A glutamate on a strand, with a phenylalanine two residues along, gives this binding site its character: negative charge right beside an exposed aromatic surface. The target is an Activator of Hsp90 ATPase homologue 1/2-like C-terminal domain-containing protein from Micrococcaceae. The binder is an 88-residue helical minibinder.

Target sequence: MTEVSKELIDNGLVISASFKAPRELVFRAHSESDLISQWWGPEGFPVNNSTMDFRVGGEWLYSMRSDESGEEFWSKAVYHEIVVPEKIVWTDAFCDAEGNVNTDMPQGKATVTFTEADGVTTARTEIHYPDNAQRDTVVQMGMLEGMTMTLNQLEGLLAKLQG

Starting binder sequence: SDDDEKEKKRILDIMPEIIEIYYLYFNGKNEKALKVVDRLIKKYKDESDDDEVKEQYDKLEEGYENGDLDEIMETLSKLSTIFQKKLQ

The two are predicted to dock like this:
């Protein structure tokens, strides 16, 4: 189980985890539809649909489906910057199955950076919201707990890919 | 300790259900959200020795019985905060 660092910042949050894996592999795990689908959904709430156009201006349209209820929830990432293999910037929003954004829900702009030292890659994700109230809403929705669960799942995937 | 690890495991089992309630509520699926709230109360209300957690489950049950979604969501927010502290 990886150690996950979490910090609240003005209008945002930072979450970081370190993995015994090459930076290029950790980047692939964020950028390939079949890989990200294996870890992005927390246990009990896995990714069910995934269509990814991984390029600047491209979109990742995906859903997570509750194991308990069968309810399916859609989200869309829009990519703003990609520097392979060190940085991804995207806006994430809740949406319907057609990708129509739900403007009543918080939208975050995320930057993940990947740095490698001594065979360990640190993924640092910084997310900004329009204000602290919207940041607090996603924290209340369990975002930090969900991200912690998924980062532990990513550790498991990375170990499997290297075994 | 064994008690601390058991409680953390319980909390990790609970958090996905709280997340689902938020997703259902914010997507306008109130009746389904209430079903998950009812299941959460029935499954976990009597499993905690923590007085603060017990108080929140009592408030959650009152909100559920009154159909008071605002009270339910406020109480779930407080529960999530308590659980986050216990996982640290």
């Amino acid at each position: 189980m990886t150690e996950v660092s979490k910090e609240l910042i003005d209008n945002g949050l930072v979450i970081s985890a370190s993995f015994k894996a090459p930076r290029e592999l950790v980047f692939r795990a964020h950028s390939e539809s079949d890989l990200i689908s294996q870890w992005w959904g927390p246990e009990g709430f896995p990714v069910n649909n995934s269509t990814m156009d991984f390029r600047v201006g491209g979109e990742w349209l995906y859903s997570m489906r509750s194991d308990e209820s069968g309810e399916e929830f859609w989200s869309k990432a829009v990519y703003h910057e990609i520097v392979v293999p060190e940085k991804i910037v995207w806006t994430d929003a809740f949406c319907d199955a057609e990708g129509n954004v739900n403007t009543d829900m918080p939208q975050g702009k995320a930057t993940v950076t990947f740095t490698e030292a001594d065979g360990v890659t640190t993924a640092r994700t910084e997310i900004h919201y329009p204000d602290n109230a919207q940041r607090d809403t996603v924290v209340q929705m369990g975002m930090l707990e969900g991200m912690t669960m998924t980062l532990n799942q990513l550790e498991g995937l990375l170990a499997k890919l290297q075994g | 300790s064994d008690d601390d690890e058991k409680e953390k495991k319980r909390i990790l089992d609970i958090m996905p259900e709280i997340i689902e309630i938020y997703y259902l509520y914010f997507n306008g699926k109130n009746e389904k959200a209430l079903k998950v709230v009812d299941r959460l109360i029935k499954k976990y209300k009597d499993e905690s020795d923590d007085d603060e957690v017990k108080e929140q489950y009592d408030k959650l049950e009152e909100g559920y019985e009154n159909g008071d979604l605002d009270e339910i969501m406020e109480t779930l927010s407080k529960l999530s905060t308590i659980f986050q502290k216990k996982l640290q």

That glutamate is the target's Glu71, and its aromatic neighbor is Phe73. Around Phe73 lie the target's Phe45, Met64 and Phe94, a greasy patch. Glu68 adds more negative charge on one side, while Gln140, Met141, Glu145 and Met149 line a helical stretch on the other. In the starting design, the binder's helix 1 supplies most of the contacts. Its Tyr23 sits among the phenylalanines, Leu24 lies against Glu71 and Phe73, and Phe26 reaches Met105, Thr137 and Met141. The binder's Lys29 and Lys32 form salt bridges with Glu71, and its Arg39 pairs with Glu68. Helix 4 touches the target more lightly, through Ser77 and Gln84. Every structure and every verdict below is a computed prediction based on a modeled interface, not a measurement, and whether any of these designs really binds is unknown.

Trial 1 makes the swap Leu24→Phe on helix 1. Computed binding holds level, so the starting design remains the incumbent. The new ring rests against the target's Glu71 and Phe73, just as leucine did. Elsewhere, the binder's Asn27 and Ser80 gain hydrogen bonds to the target's Asn102 and the backbone of Gln140, while Tyr22 loses its own bond to that backbone and Lys29 loses its salt bridge with Glu71. The gains and losses probably offset one another.

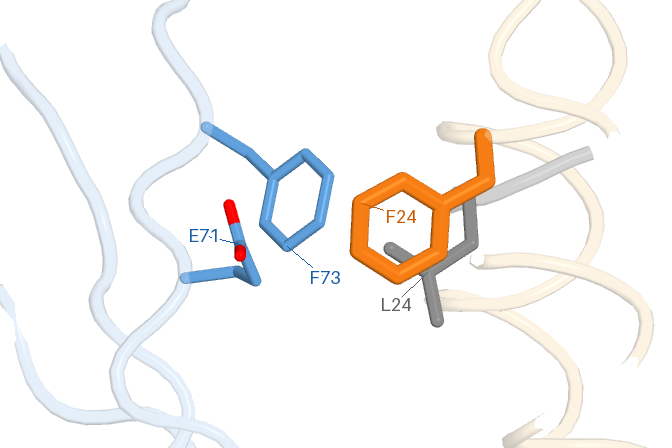
Close-up of Leu24→Phe beside the target's Glu71 and Phe73, with the old side chain gray, the new one orange and the target's residues blue. The close-ups each come from a single predicted structure, whose polar contacts are dashed; the text follows the consensus of the predictions, so the two can differ.

Trial 2 joins Met15→Asn/Tyr22→Ser, both on helix 1. The pair is predicted to bind about as well as the incumbent, which stays in place. Met15 had lain against the target's Glu145; asparagine touches Met149 instead. Tyr22 had bonded to the backbone of Gln140 while covering Gln140 and Met141. Serine keeps the hydrogen bond and the contact with Met141, but gives up the one with the Gln140 side of the surface. The retained bond may help explain why so large a trim costs so little, though the two swaps cannot be judged separately.

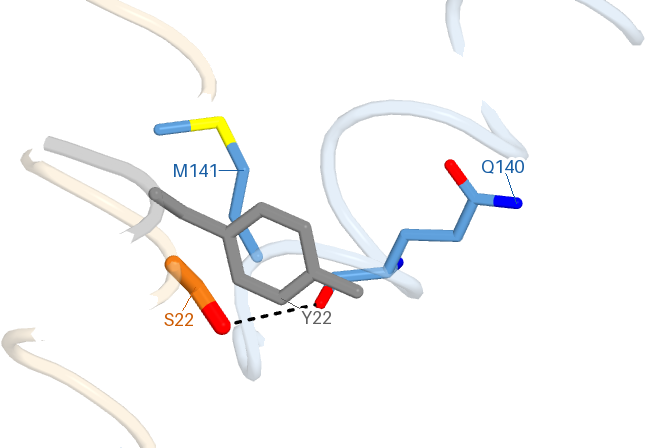
Close-up of Tyr22→Ser beside the target's Gln140 and Met141.

Trial 3 turns to helix 4 with Ser77→Thr/Leu87→Asp. There is no real change in predicted binding, and the incumbent stands. Threonine, only slightly larger than serine, keeps the contact with the target's Gln140. At position 87, leucine had only grazed Glu145, whereas aspartate forms a salt bridge with the target's Lys6. Opposite charges suit each other there, but the new pairing brings no visible net gain, at least in this combination.

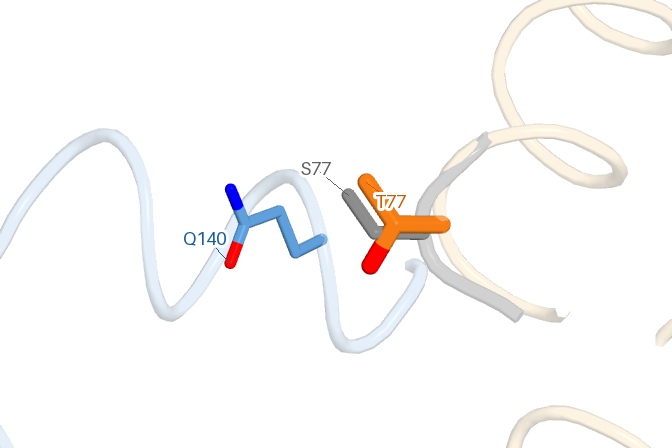
Close-up of Ser77→Thr beside the target's Gln140.

Trial 4 combines Tyr22→Glu on helix 1 with Lys29→Val in the loop that follows it. The double swap is a poorer predicted binder, and it is dropped. Tyr22 had covered Gln140 and Met141 and bonded to the backbone of Gln140; the model cannot place its glutamate replacement with any certainty. Lys29 had paired with the target's Glu71, and valine, also poorly placed, has no charge with which to do so. Losing that pairing is a likely part of the cost, but the trial does not separate it from the change at 22.

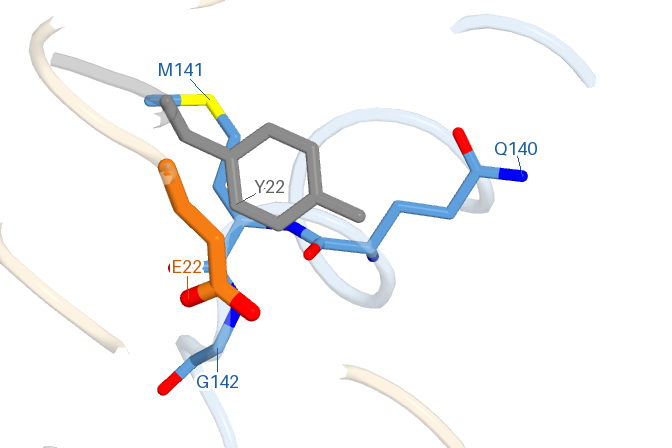
Close-up of Tyr22→Glu beside the target's Gln140, Met141 and Gly142.

Trial 5 tests Lys29→Arg alone. Computed binding stays where it was, and the incumbent is kept. Arginine forms the same salt bridge with the target's Glu71 that lysine did. Both side chains are long and positively charged, so the simplest inference is that either one satisfies the glutamate.

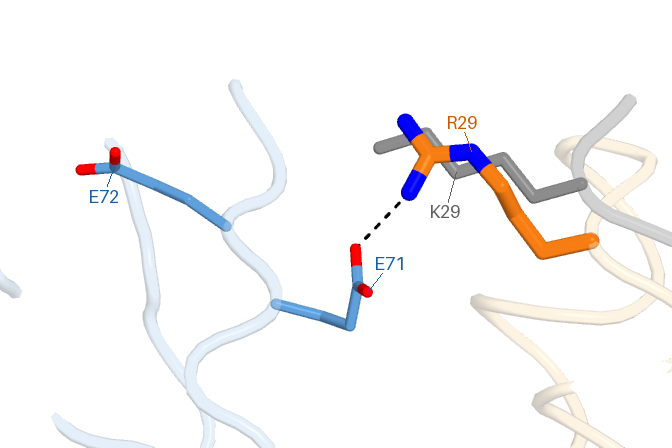
Close-up of Lys29→Arg beside the target's Glu71 and Glu72.

Trial 6 makes the swap Leu76→Val on helix 4. Computed binding goes up, and this design becomes the incumbent. Neither leucine nor valine has a lasting contact with the target, so any benefit must be indirect. In the new model, the binder's Glu20 touches the target's Phe45 but also comes near Glu68, which shares its negative charge, and Lys29 now lies against Glu71. Tyr22 loses its hydrogen bond to the backbone of Gln140. These mixed shifts do not really explain the improvement.

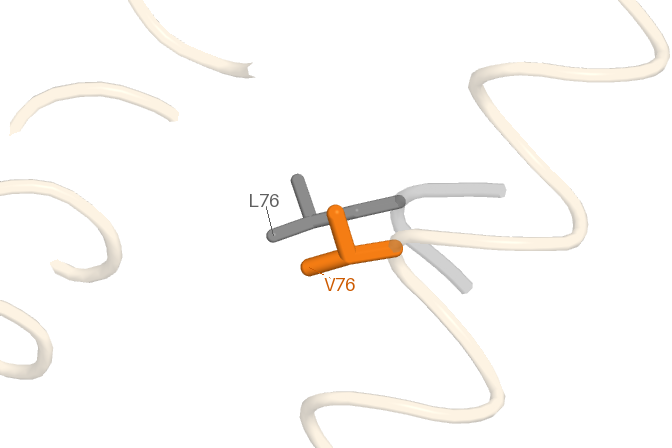
Close-up of Leu76→Val, with no target residue close enough to be drawn.

Trial 7 pairs Leu24→Arg on helix 1 with Arg39→Leu on helix 2. The result is predicted to diminish binding by a large margin, so the incumbent is unchanged. Leu24 had rested on the target's Glu71 and Phe73, and Arg39 had formed a salt bridge with Glu68. Neither replacement settles into a reliable position in the model. The swap at 39 removes a positive charge that faced a negative one, which probably hurts, but how much of the loss belongs to each position is unknown.

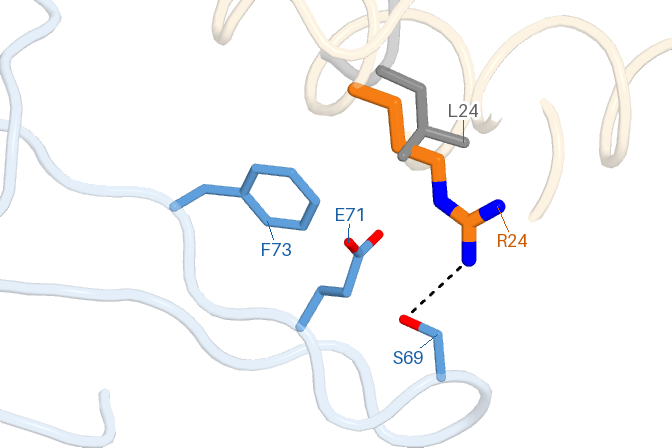
Close-up of Leu24→Arg beside the target's Ser69, Glu71 and Phe73.

Trial 8 repeats Leu24→Phe, now on the design that carries Val76. This time it is a poorer predicted binder, and it is not carried forward. The ring still meets the target's Glu71 and Phe73. Around it, Leu12 gains Met149, Glu20 gains Phe73, and Asn27 gains a hydrogen bond with Asn102, while Tyr23 gives up its contacts with Met64 and Met141. Losing part of the tyrosine's greasy surroundings may outweigh those gains. Since the same swap made no difference earlier, its effect seems to depend on the rest of the design.

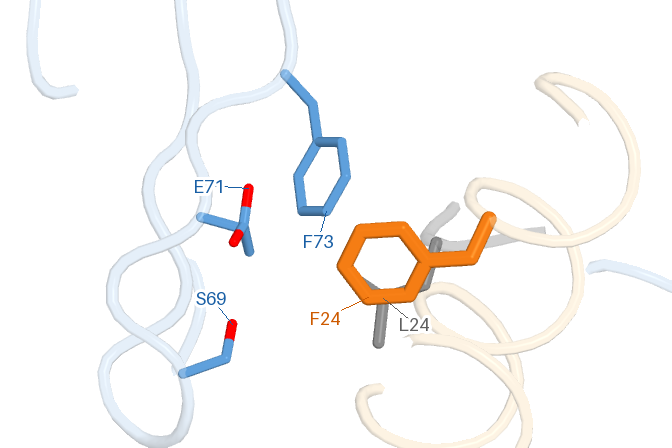
Close-up of Leu24→Phe beside the target's Ser69, Glu71 and Phe73.

Trial 9 shortens an acid on helix 1, Glu17→Asp. Predicted binding is essentially unmoved, and the incumbent remains. Glu17 had stood near the target's Glu68, negative beside negative; the shorter aspartate keeps no lasting contact, and the binder's Glu20 also moves out of Glu68's neighborhood. Easing a repulsion might be expected to help, yet no gain appears, which suggests that the repulsion was weak to begin with.

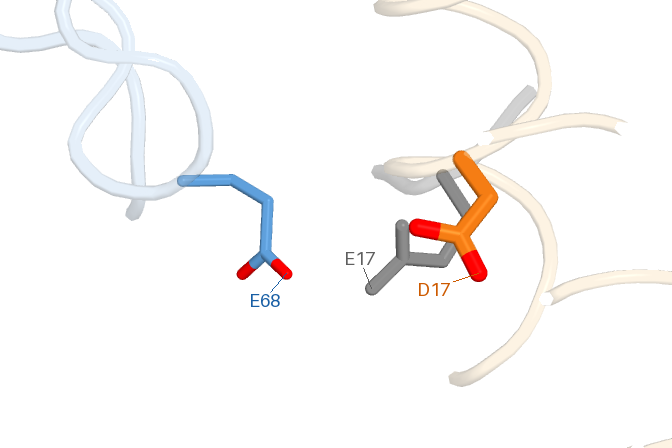
Close-up of Glu17→Asp beside the target's Glu68.

Trial 10 places a smaller, more polar residue near the end of helix 4, Leu87→Thr. Computed binding goes down, and the swap is set aside. In the incumbent, Leu87 lies against the target's Glu145; threonine makes only faint contact with Glu145 and Lys6. The likely reason is lost contact area, as threonine is smaller and brings no charge to make up for it.

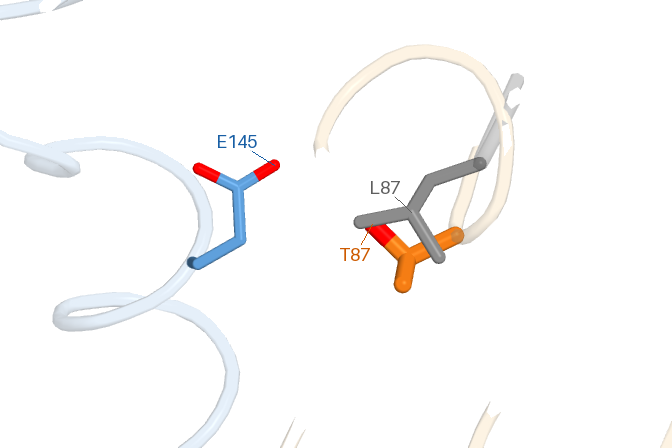
Close-up of Leu87→Thr beside the target's Glu145.

Trial 11 joins Pro16→Phe on helix 1 with Gln84→Asn on helix 4. It is a far poorer predicted binder, and the incumbent holds. Phenylalanine reaches more of the target than proline did, touching Pro42, Phe45, Gly146 and Met149 rather than Met149 alone. But Met15 loses Glu145 and Ile19 loses Phe45. On helix 4, the shorter asparagine gives up glutamine's hydrogen bond to the backbone of Val139. The bulky ring may be displacing its neighbors, although the change at 84 could be just as much to blame.

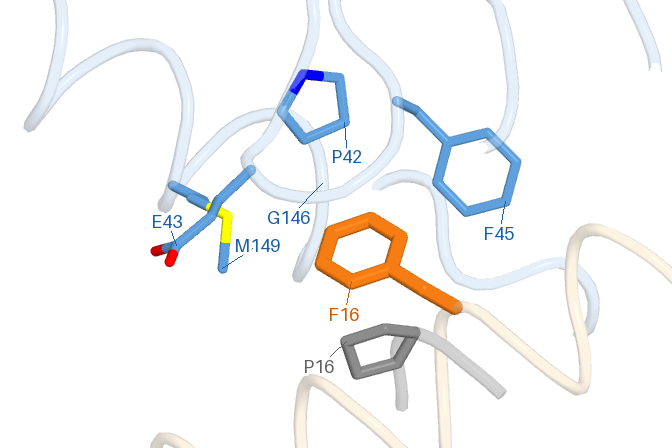
Close-up of Pro16→Phe beside the target's Pro42, Glu43, Phe45, Gly146 and Met149.

Trial 12 puts a proline early in helix 1, Leu12→Pro. This is predicted to diminish binding, and it goes no further. Leucine had made slight contact with the target's Met149, and proline makes none that lasts. Met15 picks up Gly142 and Met149, but Lys29 loses its contact with Glu71 and Gln84 loses Val139. Those losses, some of them far from the swap, probably count for more than what Met15 gains.

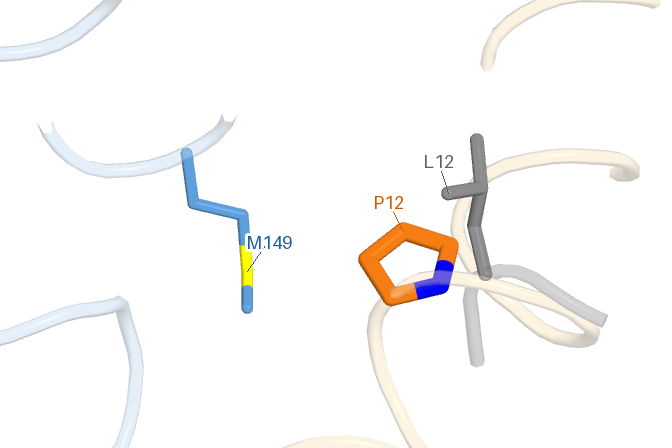
Close-up of Leu12→Pro beside the target's Met149.

Trial 13 strips a side chain from helix 4 with Ser77→Gly. The design is a better predicted binder and becomes the incumbent, now carrying Val76 and Gly77. Serine had only brushed the target's Gln140, and glycine does no more than that. No other contact changes, so the contacts give no reason for the gain.

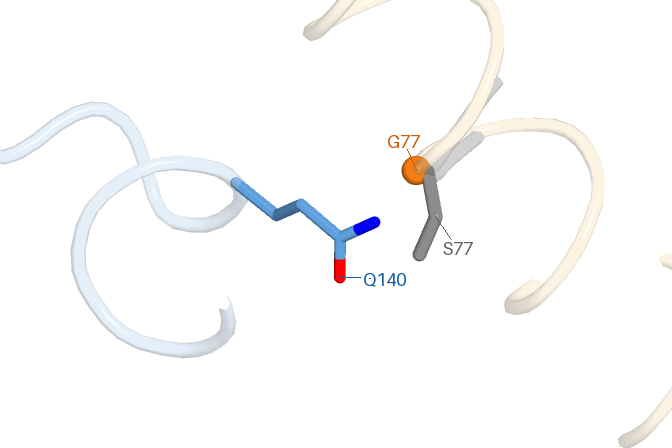
Close-up of Ser77→Gly beside the target's Gln140.

Trial 14 alters two aromatic residues of helix 1 together, Tyr23→Arg/Phe26→Ala. Computed binding drops steeply, and the incumbent is untouched. Tyr23 had met Phe45, Met64, Phe73, Phe94 and Met141 of the target; arginine keeps only Phe45 and Phe73. Alanine at 26 loses Met141, though it touches Phe94 and Met105 and its backbone bonds to Asn102. Met15, Pro16 and Ile19 each lose a target contact as well. A charged residue in a greasy pocket and a much smaller one next to it both plausibly hurt, but their shares cannot be divided.

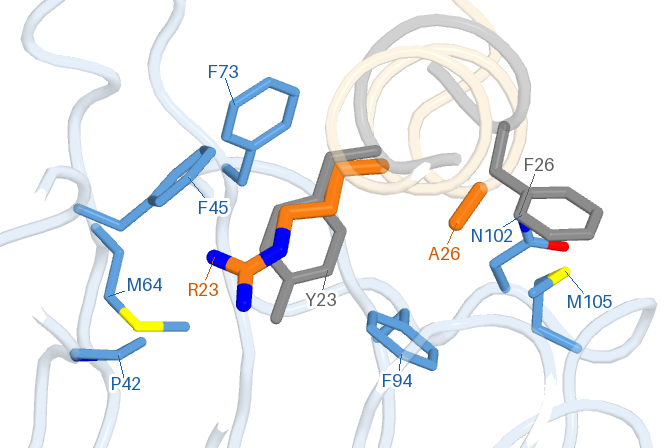
Close-up of Tyr23→Arg/Phe26→Ala beside the target's Pro42, Phe45, Met64, Phe73, Phe94, Asn102 and Met105.

Trial 15 returns to the same helix with Glu17→Pro/Tyr23→Leu. Predicted binding is about the same as before, and the incumbent stays. Proline at 17 has no lasting target contact. Leucine at 23 still touches Phe45, Phe73 and Phe94, but not Met64 or Met141. Its greasy character probably lets it stand in for much of the tyrosine, though a swap made alongside it leaves that unproven.

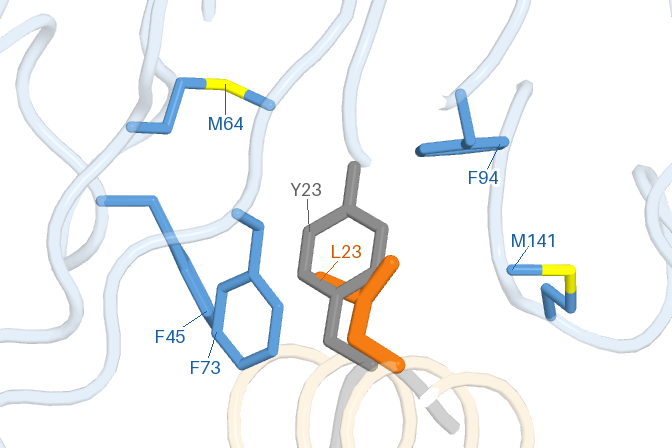
Close-up of Tyr23→Leu beside the target's Phe45, Met64, Phe73, Phe94 and Met141.

Trial 16 makes the swap Thr81→Leu on helix 4. It is predicted to boost binding, and the design is carried forward as the new incumbent. Threonine had hardly met the target's Gln140, whereas leucine lies firmly against it, and the binder's Phe26 also gains Thr137. The larger side chain likely fills space that threonine left open.

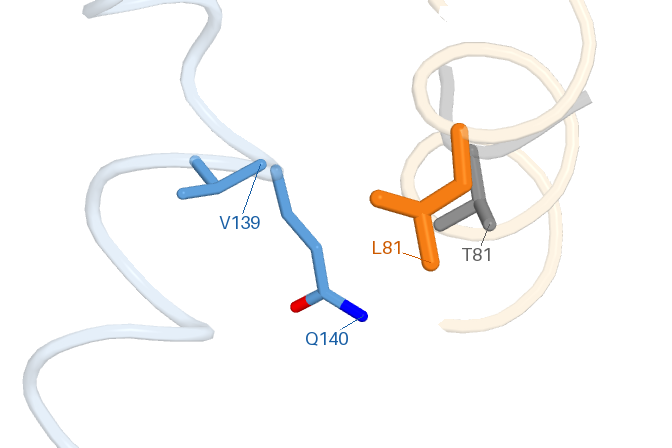
Close-up of Thr81→Leu beside the target's Val139 and Gln140.

Trial 17 changes two helix 1 positions one turn apart, Leu12→Tyr/Pro16→Arg. Computed binding goes up, and the pair joins the incumbent. Leu12 had only skimmed Glu145; tyrosine rests on both Glu145 and Met149. Proline had touched Met149 alone, while arginine keeps that contact, adds Glu43 and Phe45, and forms a salt bridge with Glu43. Leu87 loses its contact with Glu145. The new charge pairing is a likely contributor, but the trial does not separate it from the tyrosine.

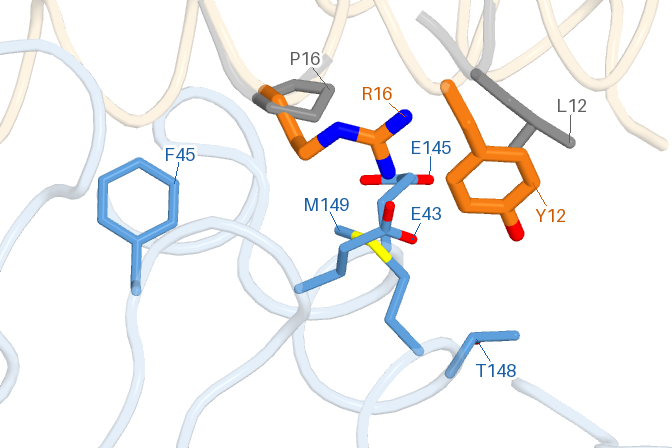
Close-up of Pro16→Arg/Leu12→Tyr beside the target's Glu43, Phe45, Glu145, Thr148 and Met149.

Trial 18 enlarges a greasy residue on helix 1, Ile19→Phe. It is a poorer predicted binder, and the incumbent stays as it was. Isoleucine had touched only Phe45 of the target; phenylalanine adds Phe73, Phe94 and Met141. Yet Met15 loses Glu145 and Arg16 loses Met149. The larger ring probably gains its contacts by disturbing neighbors that were already well placed.

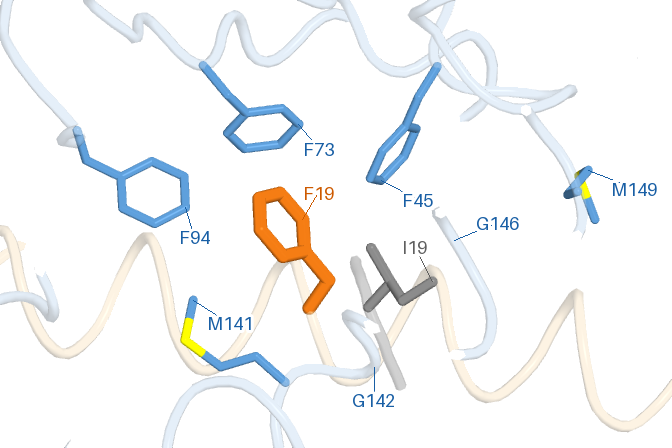
Close-up of Ile19→Phe beside the target's Phe45, Phe73, Phe94, Met141, Gly142, Gly146 and Met149.

The overall best is therefore the design from trial 17, which carries Tyr12, Arg16, Val76, Gly77 and Leu81. Its predicted advantage over the starting design is large, and its interface is modeled with confidence.

Final binder sequence: SDDDEKEKKRIYDIMREIIEIYYLYFNGKNEKALKVVDRLIKKYKDESDDDEVKEQYDKLEEGYENGDLDEIMETVGKLSLIFQKKLQ

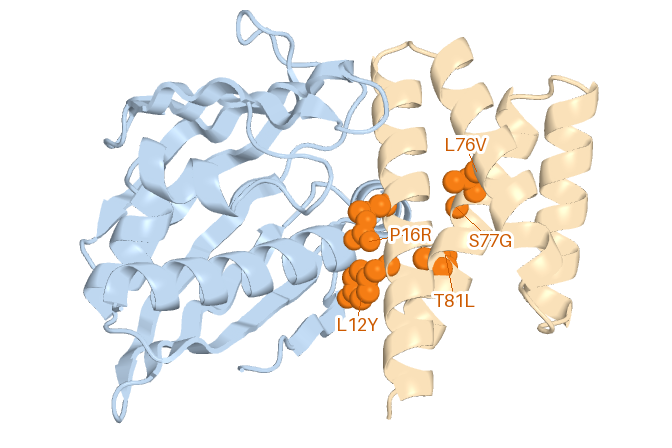
The whole final complex, with the target pale blue, the binder pale orange and the side chains that differ from the start shown as orange spheres.

What the predictions favor against this target is a helix that sets greasy side chains into the phenylalanine patch, with positive charges around its edge. Position 23 sits at the center of that patch and calls for a tyrosine or perhaps another greasy residue: leucine is tolerated alongside a second swap, while arginine appears only in a pair that fares far worse. Phenylalanine at 26 covers Met105, Thr137 and Met141, and its only replacement, alanine, belongs to that same poor pair. At 24, leucine is the safer choice, since phenylalanine is neutral in one background and harmful in another. At 19, isoleucine is favored over phenylalanine, a reminder that more contacts do not guarantee a better prediction.

The target's acids ask for long, positively charged side chains. Lysine or arginine at 29 serves Glu71 equally well, Lys32 also pairs with Glu71, though it is never tested, and Arg39 answers Glu68. Both pairs that remove a positive charge, at 29 or at 39, are predicted to bind less well, though each includes another swap. Arginine at 16 reaches Glu43, and tyrosine at 12 covers Glu145 and Met149, but their benefit is shown only together. Proline at 12 is best avoided.

On helix 4, leucine at 81 is favored for its contact with Gln140, and leucine at 87 is preferred to threonine. Gln84 bonds to the backbone of Val139 and to Glu145, so shortening it looks risky, though that was tried only alongside Phe16. Valine at 76 and glycine at 77 are also favored, for reasons the contacts do not reveal.